# Antibody variants against HypA

The starting design was an antibody Fv set against the archaeal hydrogenase maturation factor HypA. Its heavy chain covered a patch of strands and loops, while its light chain met neighboring helices. Every structure and binding outcome here was computed, with nothing measured experimentally.

Target: MHEFSFALNIFRVAEATAKKHNAKKITEVLLEIGELTLIVPHLLQRSFEMATKGSIAEGAKLTILITPGKVKCRECNKTSPVTITKEAQLTGLQLFDCFHCGSNNTEIIEGKKANVKNIKIQE

Starting design: VH: QVQLVQSGAEVKKPGASVKVSCKASGYTFTQEDMHWVRQAPGQGLEWMGYIVPAYDLAKYNEKFRGKATMTSDTSASTAYMELSSLRSDDTAVYYCARLSRQILSMDYWGQGTTVTVSS VL: DIVMTQSPSTLSASVGDRVTITCKASQDILILVAWYQQKPGKAPKLLISDADYLQSGVPSRFSGSGSGTEFTLTISSLQPDDFATYFCQQDFEIPFTFGQGTKLEIK

In silico complex, binder last:
Amino acid sequence: MHEFSFALNIFRVAEATAKKHNAKKITEVLLEIGELTLIVPHLLQRSFEMATKGSIAEGAKLTILITPGKVKCRECNKTSPVTITKEAQLTGLQLFDCFHCGSNNTEIIEGKKANVKNIKIQE
Amino acid sequence: QVQLVQSGAEVKKPGASVKVSCKASGYTFTQEDMHWVRQAPGQGLEWMGYIVPAYDLAKYNEKFRGKATMTSDTSASTAYMELSSLRSDDTAVYYCARLSRQILSMDYWGQGTTVTVSS
Amino acid sequence: DIVMTQSPSTLSASVGDRVTITCKASQDILILVAWYQQKPGKAPKLLISDADYLQSGVPSRFSGSGSGTEFTLTISSLQPDDFATYFCQQDFEIPFTFGQGTKLEIK
């Protein structure tokens, strides 16, 4: 469900952009997603295919680029990468622990955003 | 087009150390993690740990803590693993493997570096 | 650590056969299994992630299934290129662990 709602939002953005350019078809969508969104890329691919069925984006190629996450530890004040396990990605349950000291008292500073970077259209 | 090229085979005496390199190309080195896996002769695969190149920070399988040291050089797009105090049971092929954030799996592997420790 | 147990250890088969390799996890790992193929003197090659997600460039005769504690890799019609050693790997938690391998030999 998380991926399907996300796919609908992506499609709405792409469709609005295509309509501004009087496009008859969307052939490609380039999407950049932060890893801390915990979105599973191949589930998003399926959800996008379903969400775009019968639309001007049906059959469009969705290219997904996952970007790294970063937290700031409130205990040691260092910025830290995050280890994302597939368990966390599928369950949506993860504490983003500091790599330096192991504390879960952290603040997300990068990796929670998603952007439609580019679309390709016809006509 | 992703490629991991490792340094050549090494023959070492017990007590020596060895540093294996893994040069990456075809992707942004700092955006993916580099893992290390060993395979002793006639044995299966054993995960050793990984390095996060953007931070030069590593996590180790506890079995290899103190044996292996993983580092990276982002300007050279190269990961390193140093093995210290070599023993004959450290004889193995050592692989680097990229763990892709796209699929969270080790999708590209280096060709392997054979380290032989013999007296 | 999560123990991954493969069966059989060795499998003899002929070109055209359908074969199945089983991997059992010592605990529930959801669908979080990868399968690798390794030929002598070569690095492992990722075939499947997430129990059933076929990697790009891998022939469609390879398929995976399973969830929980039991997983299978199936080759629907063996080709000469498929004779190799196969490993499962859990990526549920670190340390990542591999099955002991299944050597697929020509009969």
């Amino acid at each position: 469900m998380h991926e399907f709602s996300f796919a609908l939002n992506i499609f709405r953005v792409a469709e609005a952009t295509a309509k501004k350019h009087n496009a008859k078809k969307i052939t490609e969508v380039l999407l950049e997603i932060g890893e801390l969104t915990l979105i599973v890329p191949h589930l998003l691919q399926r959800s996008f295919e379903m969400a775009t069925k019968g639309s001007i984006a049906e059959g469009a190629k969705l290219t997904i680029l996952i970007t790294p996450g970063k937290v700031k530890c409130r205990e040691c004040n260092k910025t830290s990468p995050v280890t994302i396990t597939k368990e966390a990605q599928l369950t949506g349950l993860q504490l983003f622990d500091c790599f330096h000291c192991g504390s879960n008292n952290t603040e997300i500073i990068e990796g929670k955003k998603a952007n439609v970077k580019n679309i390709k259209i016809q006509e | 087009q992703v490629q991991l090229v490792q340094s050549g085979a090494e023959v070492k005496k017990p007590g020596a150390s060895v540093k294996v390199s893994c040069k990456a190309s075809g992707y942004t080195f700092t955006q993916e993690d580099m893992h290390w896996v060993r395979q002793a002769p006639g044995q299966g695969l054993e995960w050793m740990g990984y390095i996060v190149p953007a931070y030069d920070l590593a996590k180790y399988n506890e079995k290899f803590r103190g044996k292996a040291t993983m580092t990276s050089d982002t300007s050279a797009s190269t990961a390193y693993m140093e093995l210290s105090s070599l023993r004959s049971d450290d004889t193995a092929v050592y692989y680097c493997a990229r763990l892709s954030r796209q699929i969270l799996s080790m999708d590209y592997w280096g060709q392997g570096t054979t380290v032989t420790v013999s007296s | 650590d999560i123990v991954m147990t493969q069966s059989p250890s060795t499998l003899s088969a002929s070109v055209g056969d359908r074969v199945t390799i089983t991997c059992k996890a010592s605990q529930d790992i959801l669908i979080l299994v990868a399968w690798y193929q390794q030929k002598p003197g070569k690095a492992p090659k990722l075939l499947i992630s997430d129990a059933d997600y076929l990697q790009s460039g891998v022939p469609s005769r390879f398929s995976g299934s399973g969830s929980g504690t039991e997983f299978t890799l199936t080759i629907s019609s063996l080709q000469p290129d498929d004779f190799a050693t196969y490993f499962c790997q859990q990526d549920f938690e670190i340390p990542f662990t591999f099955g002991q391998g299944t050597k697929l030999e020509i009969k």

Binder residues carry H: (heavy) or L: (light), and target residues have no prefix. Numbering is sequential along each chain.

In CDR-H2, H:Tyr50, H:Val52, H:Tyr55, H:Leu57 and H:Lys59 gathered around Pro81 and Phe99. From CDR-H3, H:Arg101 formed a salt bridge with Glu35, while the light chain's L:Asp50 and L:Asp91 paired with Lys86. This design was the first reference, meaning the running best on which each trial was built.

## 1. H:R101N

H:R101N ranked worse than the reference. The arginine had paired with Glu35 and rested against Ile66 and Pro68. Asparagine is shorter and neutral, so losing the salt bridge is a plausible cause, but the variant could not be placed reliably on the target.

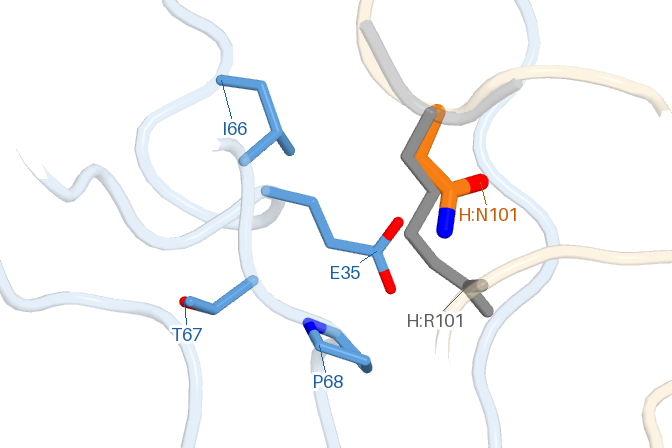
H:R101N overlaid on the reference pose near Glu35, Ile66 and Pro68, with the old side chain gray, the new one orange and target residues blue. These views use one predicted model apiece and draw its polar contacts as dashes; the discussion ignores those that don't recur across predictions.

## 2. H:L57I and H:R101I

Together, H:L57I and H:R101I came out behind in the prediction. The first reshaped a side chain touching Pro81, Phe99 and His100, and the second removed the charge facing Glu35. The pose was again uncertain, and neither edit can be blamed alone.

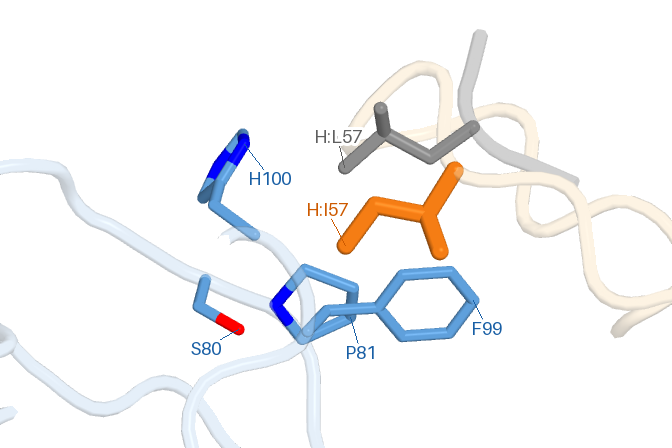
H:L57I overlaid on the reference pose near Pro81, Phe99 and His100.

## 3. L:E93R

L:E93R gave a large predicted gain and became the reference. This CDR-L3 glutamate had made no lasting target contact, whereas arginine formed a salt bridge with Glu87. Neighboring L:Phe92 gained a backbone-to-backbone hydrogen bond with Glu87, and H:Tyr50 settled against Thr83. Replacing a like charge with an opposite one probably helped seat the loop.

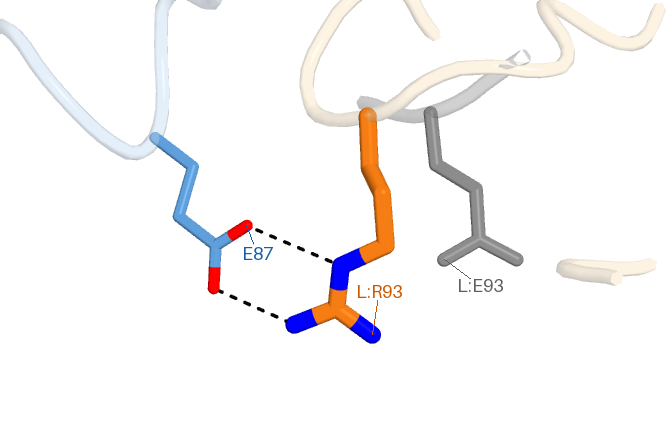
L:E93R beside Glu87.

## 4. L:R93K

The calculation strongly disfavored L:R93K. Lysine kept the charge but lost the salt bridge, only grazing Thr85 and Glu87. Elsewhere, H:Val52 lost Phe99, while H:Ala54 and H:Tyr55 picked up Pro68. Arginine's longer reach and broad guanidinium group seem to matter here beyond charge alone.

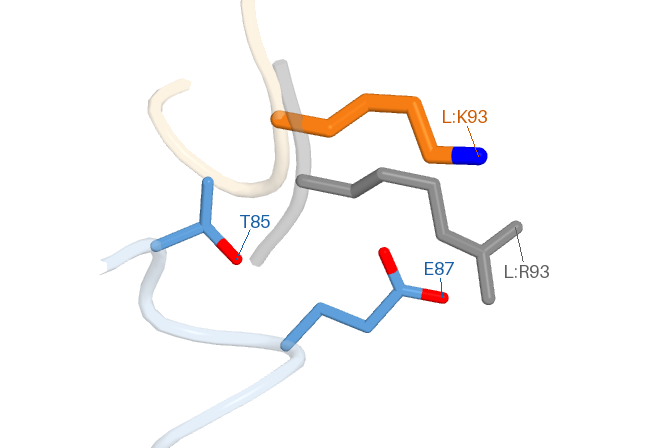
L:R93K with Thr85 and Glu87.

## 5. H:V52T

H:V52T ranked far worse. Valine had touched both Pro81 and Phe99, but threonine retained only Pro81. The two side chains are similar in shape, which suggests that trading a methyl for a hydroxyl suited this nonpolar patch poorly.

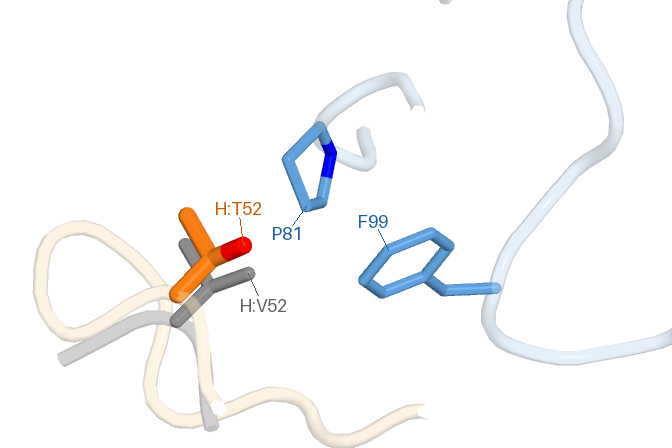
H:V52T beside Pro81 and Phe99.

## 6. H:Y50T

A large predicted loss followed H:Y50T. Tyrosine had hydrogen-bonded to Thr83 and lain against both it and Phe99. Threonine, presumably too short to span the gap, held no consistent contact. H:Arg101 also lost its close packing with Glu35.

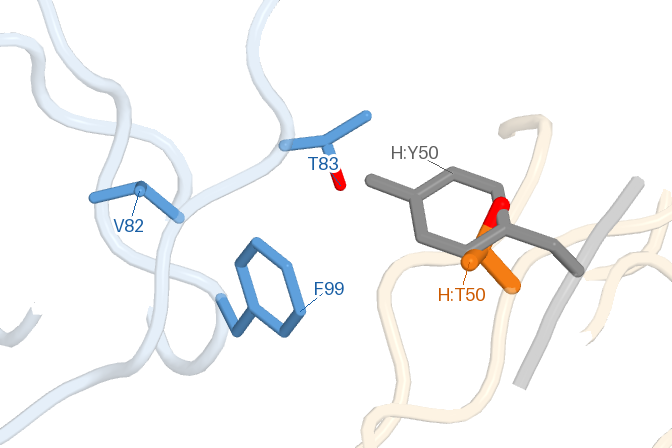
H:Y50T with Val82, Thr83 and Phe99.

## 7. H:R101K, L:D52Y and L:F92M

The combination of H:R101K, L:D52Y and L:F92M came out ahead in the prediction and was carried forward. H:Lys101 preserved the Glu35 salt bridge and the Ile66 contact, though not the one with Pro68. L:Met92 met Glu87 as phenylalanine had, and L:Tyr52, like the aspartate before it, had no steady partner. H:Ile103 lost its backbone hydrogen bond to Lys86. These contacts do not explain the gain or single out an edit.

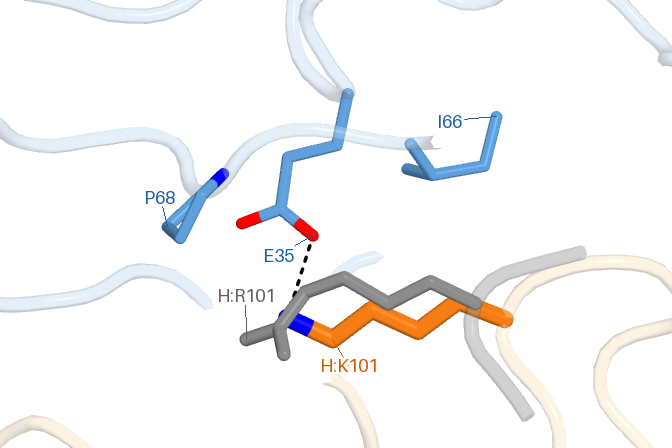
H:R101K with Glu35, Ile66 and Pro68.

## 8. H:L104F

H:L104F was expected to hurt considerably. Leucine had rested against Lys86, while phenylalanine also reached Ile84 and Gln89 and made a backbone hydrogen bond to Lys86. However, H:Ser105 lost its own bond to Lys86, and H:Tyr50 lost its packing against Thr83. The bulkier ring may have gained its contacts by disturbing the surrounding fit.

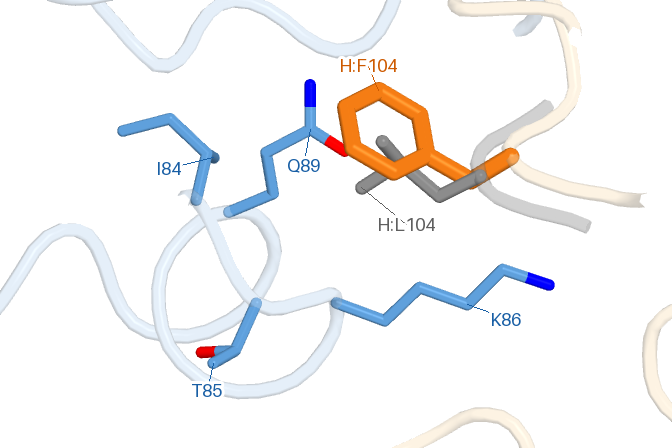
H:L104F among Ile84, Lys86 and Gln89.

## 9. H:Y55K

With H:Y55K, the design ranked worse. Tyrosine had lain against Lys70 and Pro81. The new lysine still touched Pro81 but brought a positive charge close to Lys70, probably exchanging useful aromatic packing for repulsion.

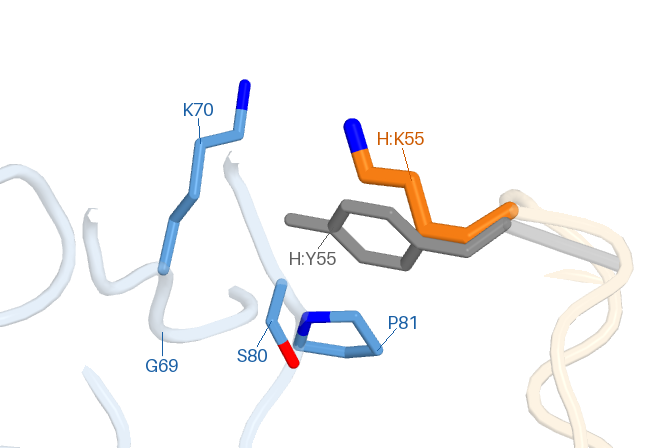
H:Y55K near Lys70, Ser80 and Pro81.

## 10. H:I103S and H:L104E

Pairing H:I103S with H:L104E produced a predicted loss. H:Ser103 gave up isoleucine's faint contact with Lys86. H:Glu104 no longer lay against Lys86 but bonded to it through the backbone, while touching Pro41 and hydrogen-bonding to Gln89. H:Gln102 gained packing against Ile64. As in trial 8, the bond from H:Ser105 to Lys86 disappeared. The new polar contacts may not have repaid the loss of hydrophobic side chains, though the edits were not separated.

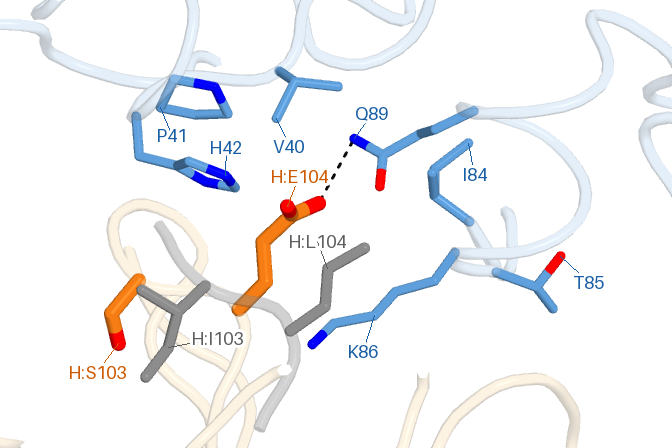
H:L104E and H:I103S near Pro41, Lys86 and Gln89.

## 11. H:V52Q

H:V52Q was disfavored by the calculation. Glutamine kept Pro81 and added a hydrogen bond to the Val82 backbone, but lost Phe99. Taken with the threonine result, this points to a preference for a compact nonpolar side chain here.

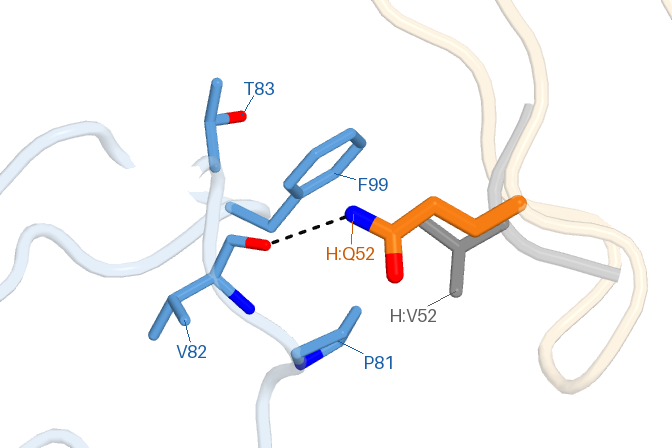
H:V52Q with Pro81, Val82 and Phe99.

## 12. H:K59V

H:K59V came out far behind in the prediction. Valine touched Phe99 as lysine had, but nearby H:Tyr50 lost contact with that ring. Lysine's long chain may have helped organize this cluster, although the contacts only partly explain so large a loss.

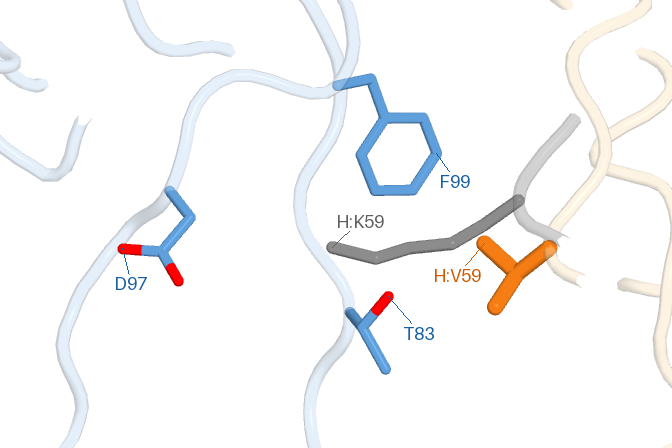
H:K59V near Thr83, Asp97 and Phe99.

## 13. H:L57S and H:A58M

The variant carrying H:L57S and H:A58M ranked worse. In the reference, H:Leu57 touched Pro81 and His100, whereas serine touched Pro81 and Phe99. H:Met58 only brushed Phe99, as alanine had. Losing leucine's hydrophobic bulk is one possible cause, but the methionine may also have contributed.

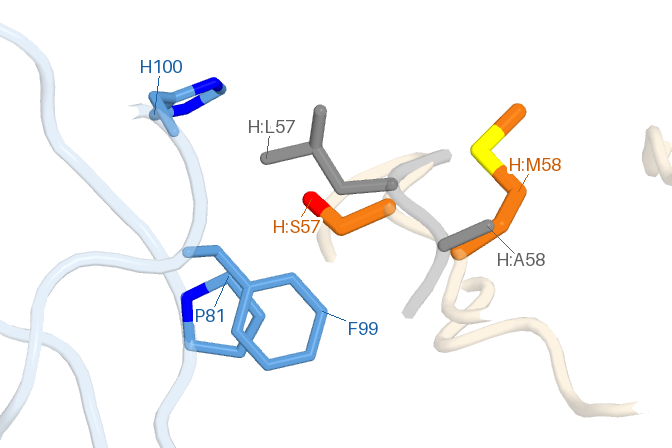
H:L57S and H:A58M beside Pro81, Phe99 and His100.

## 14. L:R93D

L:R93D brought a large predicted loss. Aspartate made no stable target contact, and both the Glu87 salt bridge and the backbone bond between L:Met92 and Glu87 vanished. This roughly reversed trial 3, consistent with Glu87 repelling an acidic side chain.

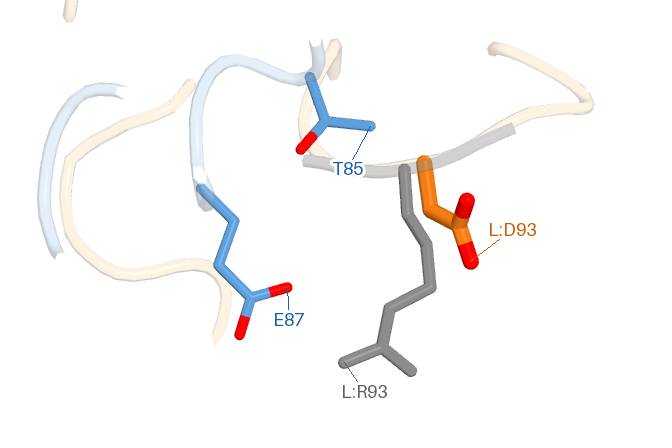
L:R93D with Thr85 and Glu87.

## 15. H:Y55W

The calculation favored H:Y55W, which became the reference. Tryptophan kept tyrosine's contacts with Lys70 and Pro81 and extended to Thr79 and Ser80. Its larger ring system probably covered this strand surface better, without the like charge introduced in trial 9.

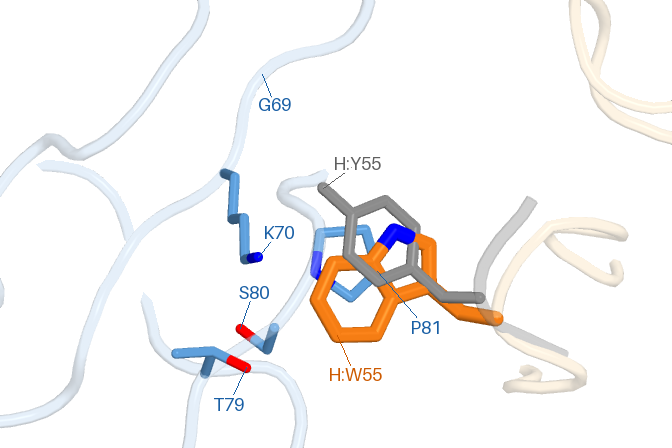
H:Y55W with Lys70, Thr79, Ser80 and Pro81.

## 16. L:L32A and L:I94R

L:L32A and L:I94R together were expected to help, and both were kept. L:Ala32 retained leucine's contact with Lys86 but released Leu90, which L:Ile31 took up. L:Arg94 rested against Thr83, where isoleucine had only skimmed Thr83 and Thr85. Hydrogen bonds also formed from H:Lys59 to the Phe99 backbone and from L:Asp50 to His42. The interface may have resettled broadly, and neither edit can take sole credit.

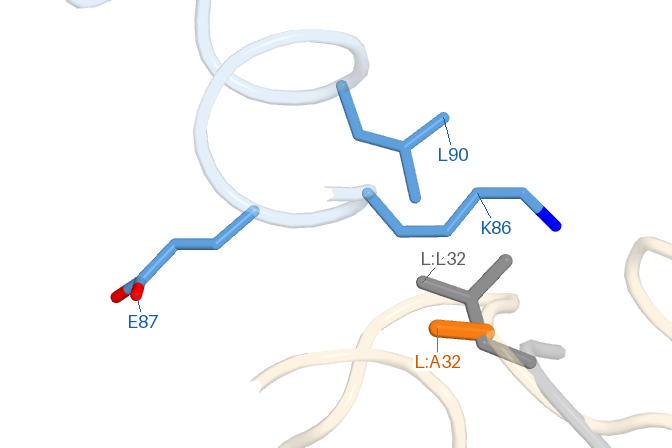
L:L32A near Lys86, Glu87 and Leu90.

## 17. L:D50G and L:R93L

Combining L:D50G with L:R93L ranked worse. Glycine lost aspartate's hydrogen bond to His42 and its salt bridge with Lys86. Leucine still touched Glu87 but could not pair with its charge. Each edit removed a salt bridge, so either or both could account for the loss.

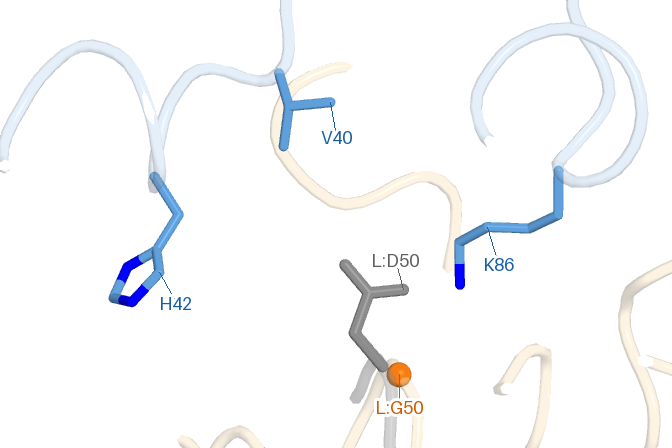
L:D50G with Val40, His42 and Lys86.

## The resulting design

The best design overall came from trial 16, carrying H:Y55W, H:R101K, L:L32A, L:D52Y, L:F92M, L:E93R and L:I94R. It ranked far better than the start, and its interface was predicted with confidence.

Final design: VH: QVQLVQSGAEVKKPGASVKVSCKASGYTFTQEDMHWVRQAPGQGLEWMGYIVPAWDLAKYNEKFRGKATMTSDTSASTAYMELSSLRSDDTAVYYCARLSKQILSMDYWGQGTTVTVSS VL: DIVMTQSPSTLSASVGDRVTITCKASQDILIAVAWYQQKPGKAPKLLISDAYYLQSGVPSRFSGSGSGTEFTLTISSLQPDDFATYFCQQDMRRPFTFGQGTKLEIK

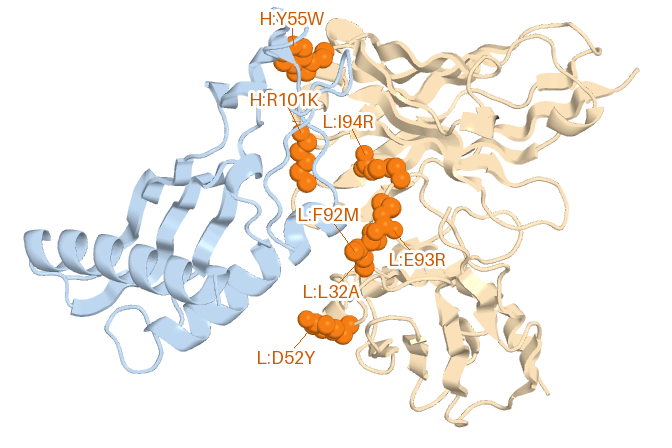
The final complex, with HypA pale blue, the binder pale orange and side chains that differ from the start as orange spheres.

## What HypA wants from a binder

Around Pro81 and Phe99, the predictions favored aromatic and nonpolar packing: H:Tyr50 bonding to Thr83, compact H:Val52, broad H:Trp55 and the long chain of H:Lys59. H:Leu57 belonged to the same patch, though it was only changed alongside other edits.

Elsewhere they favored complementary charges, most clearly L:Arg93 opposite Glu87, where even lysine was a poor substitute. The preferred designs also kept a long, positive side chain at H:101 for Glu35, and L:Asp50 and L:Asp91 around Lys86, although neither aspartate was tested alone.

The predictions argued against an acid facing Glu87, a positive charge beside Lys70, polar replacements for H:Val52, short side chains at H:50, H:59 or H:101, and a bulky ring in place of H:Leu104. Added contacts were not enough in themselves, since several variants gained a hydrogen bond, lost existing contacts and ranked worse.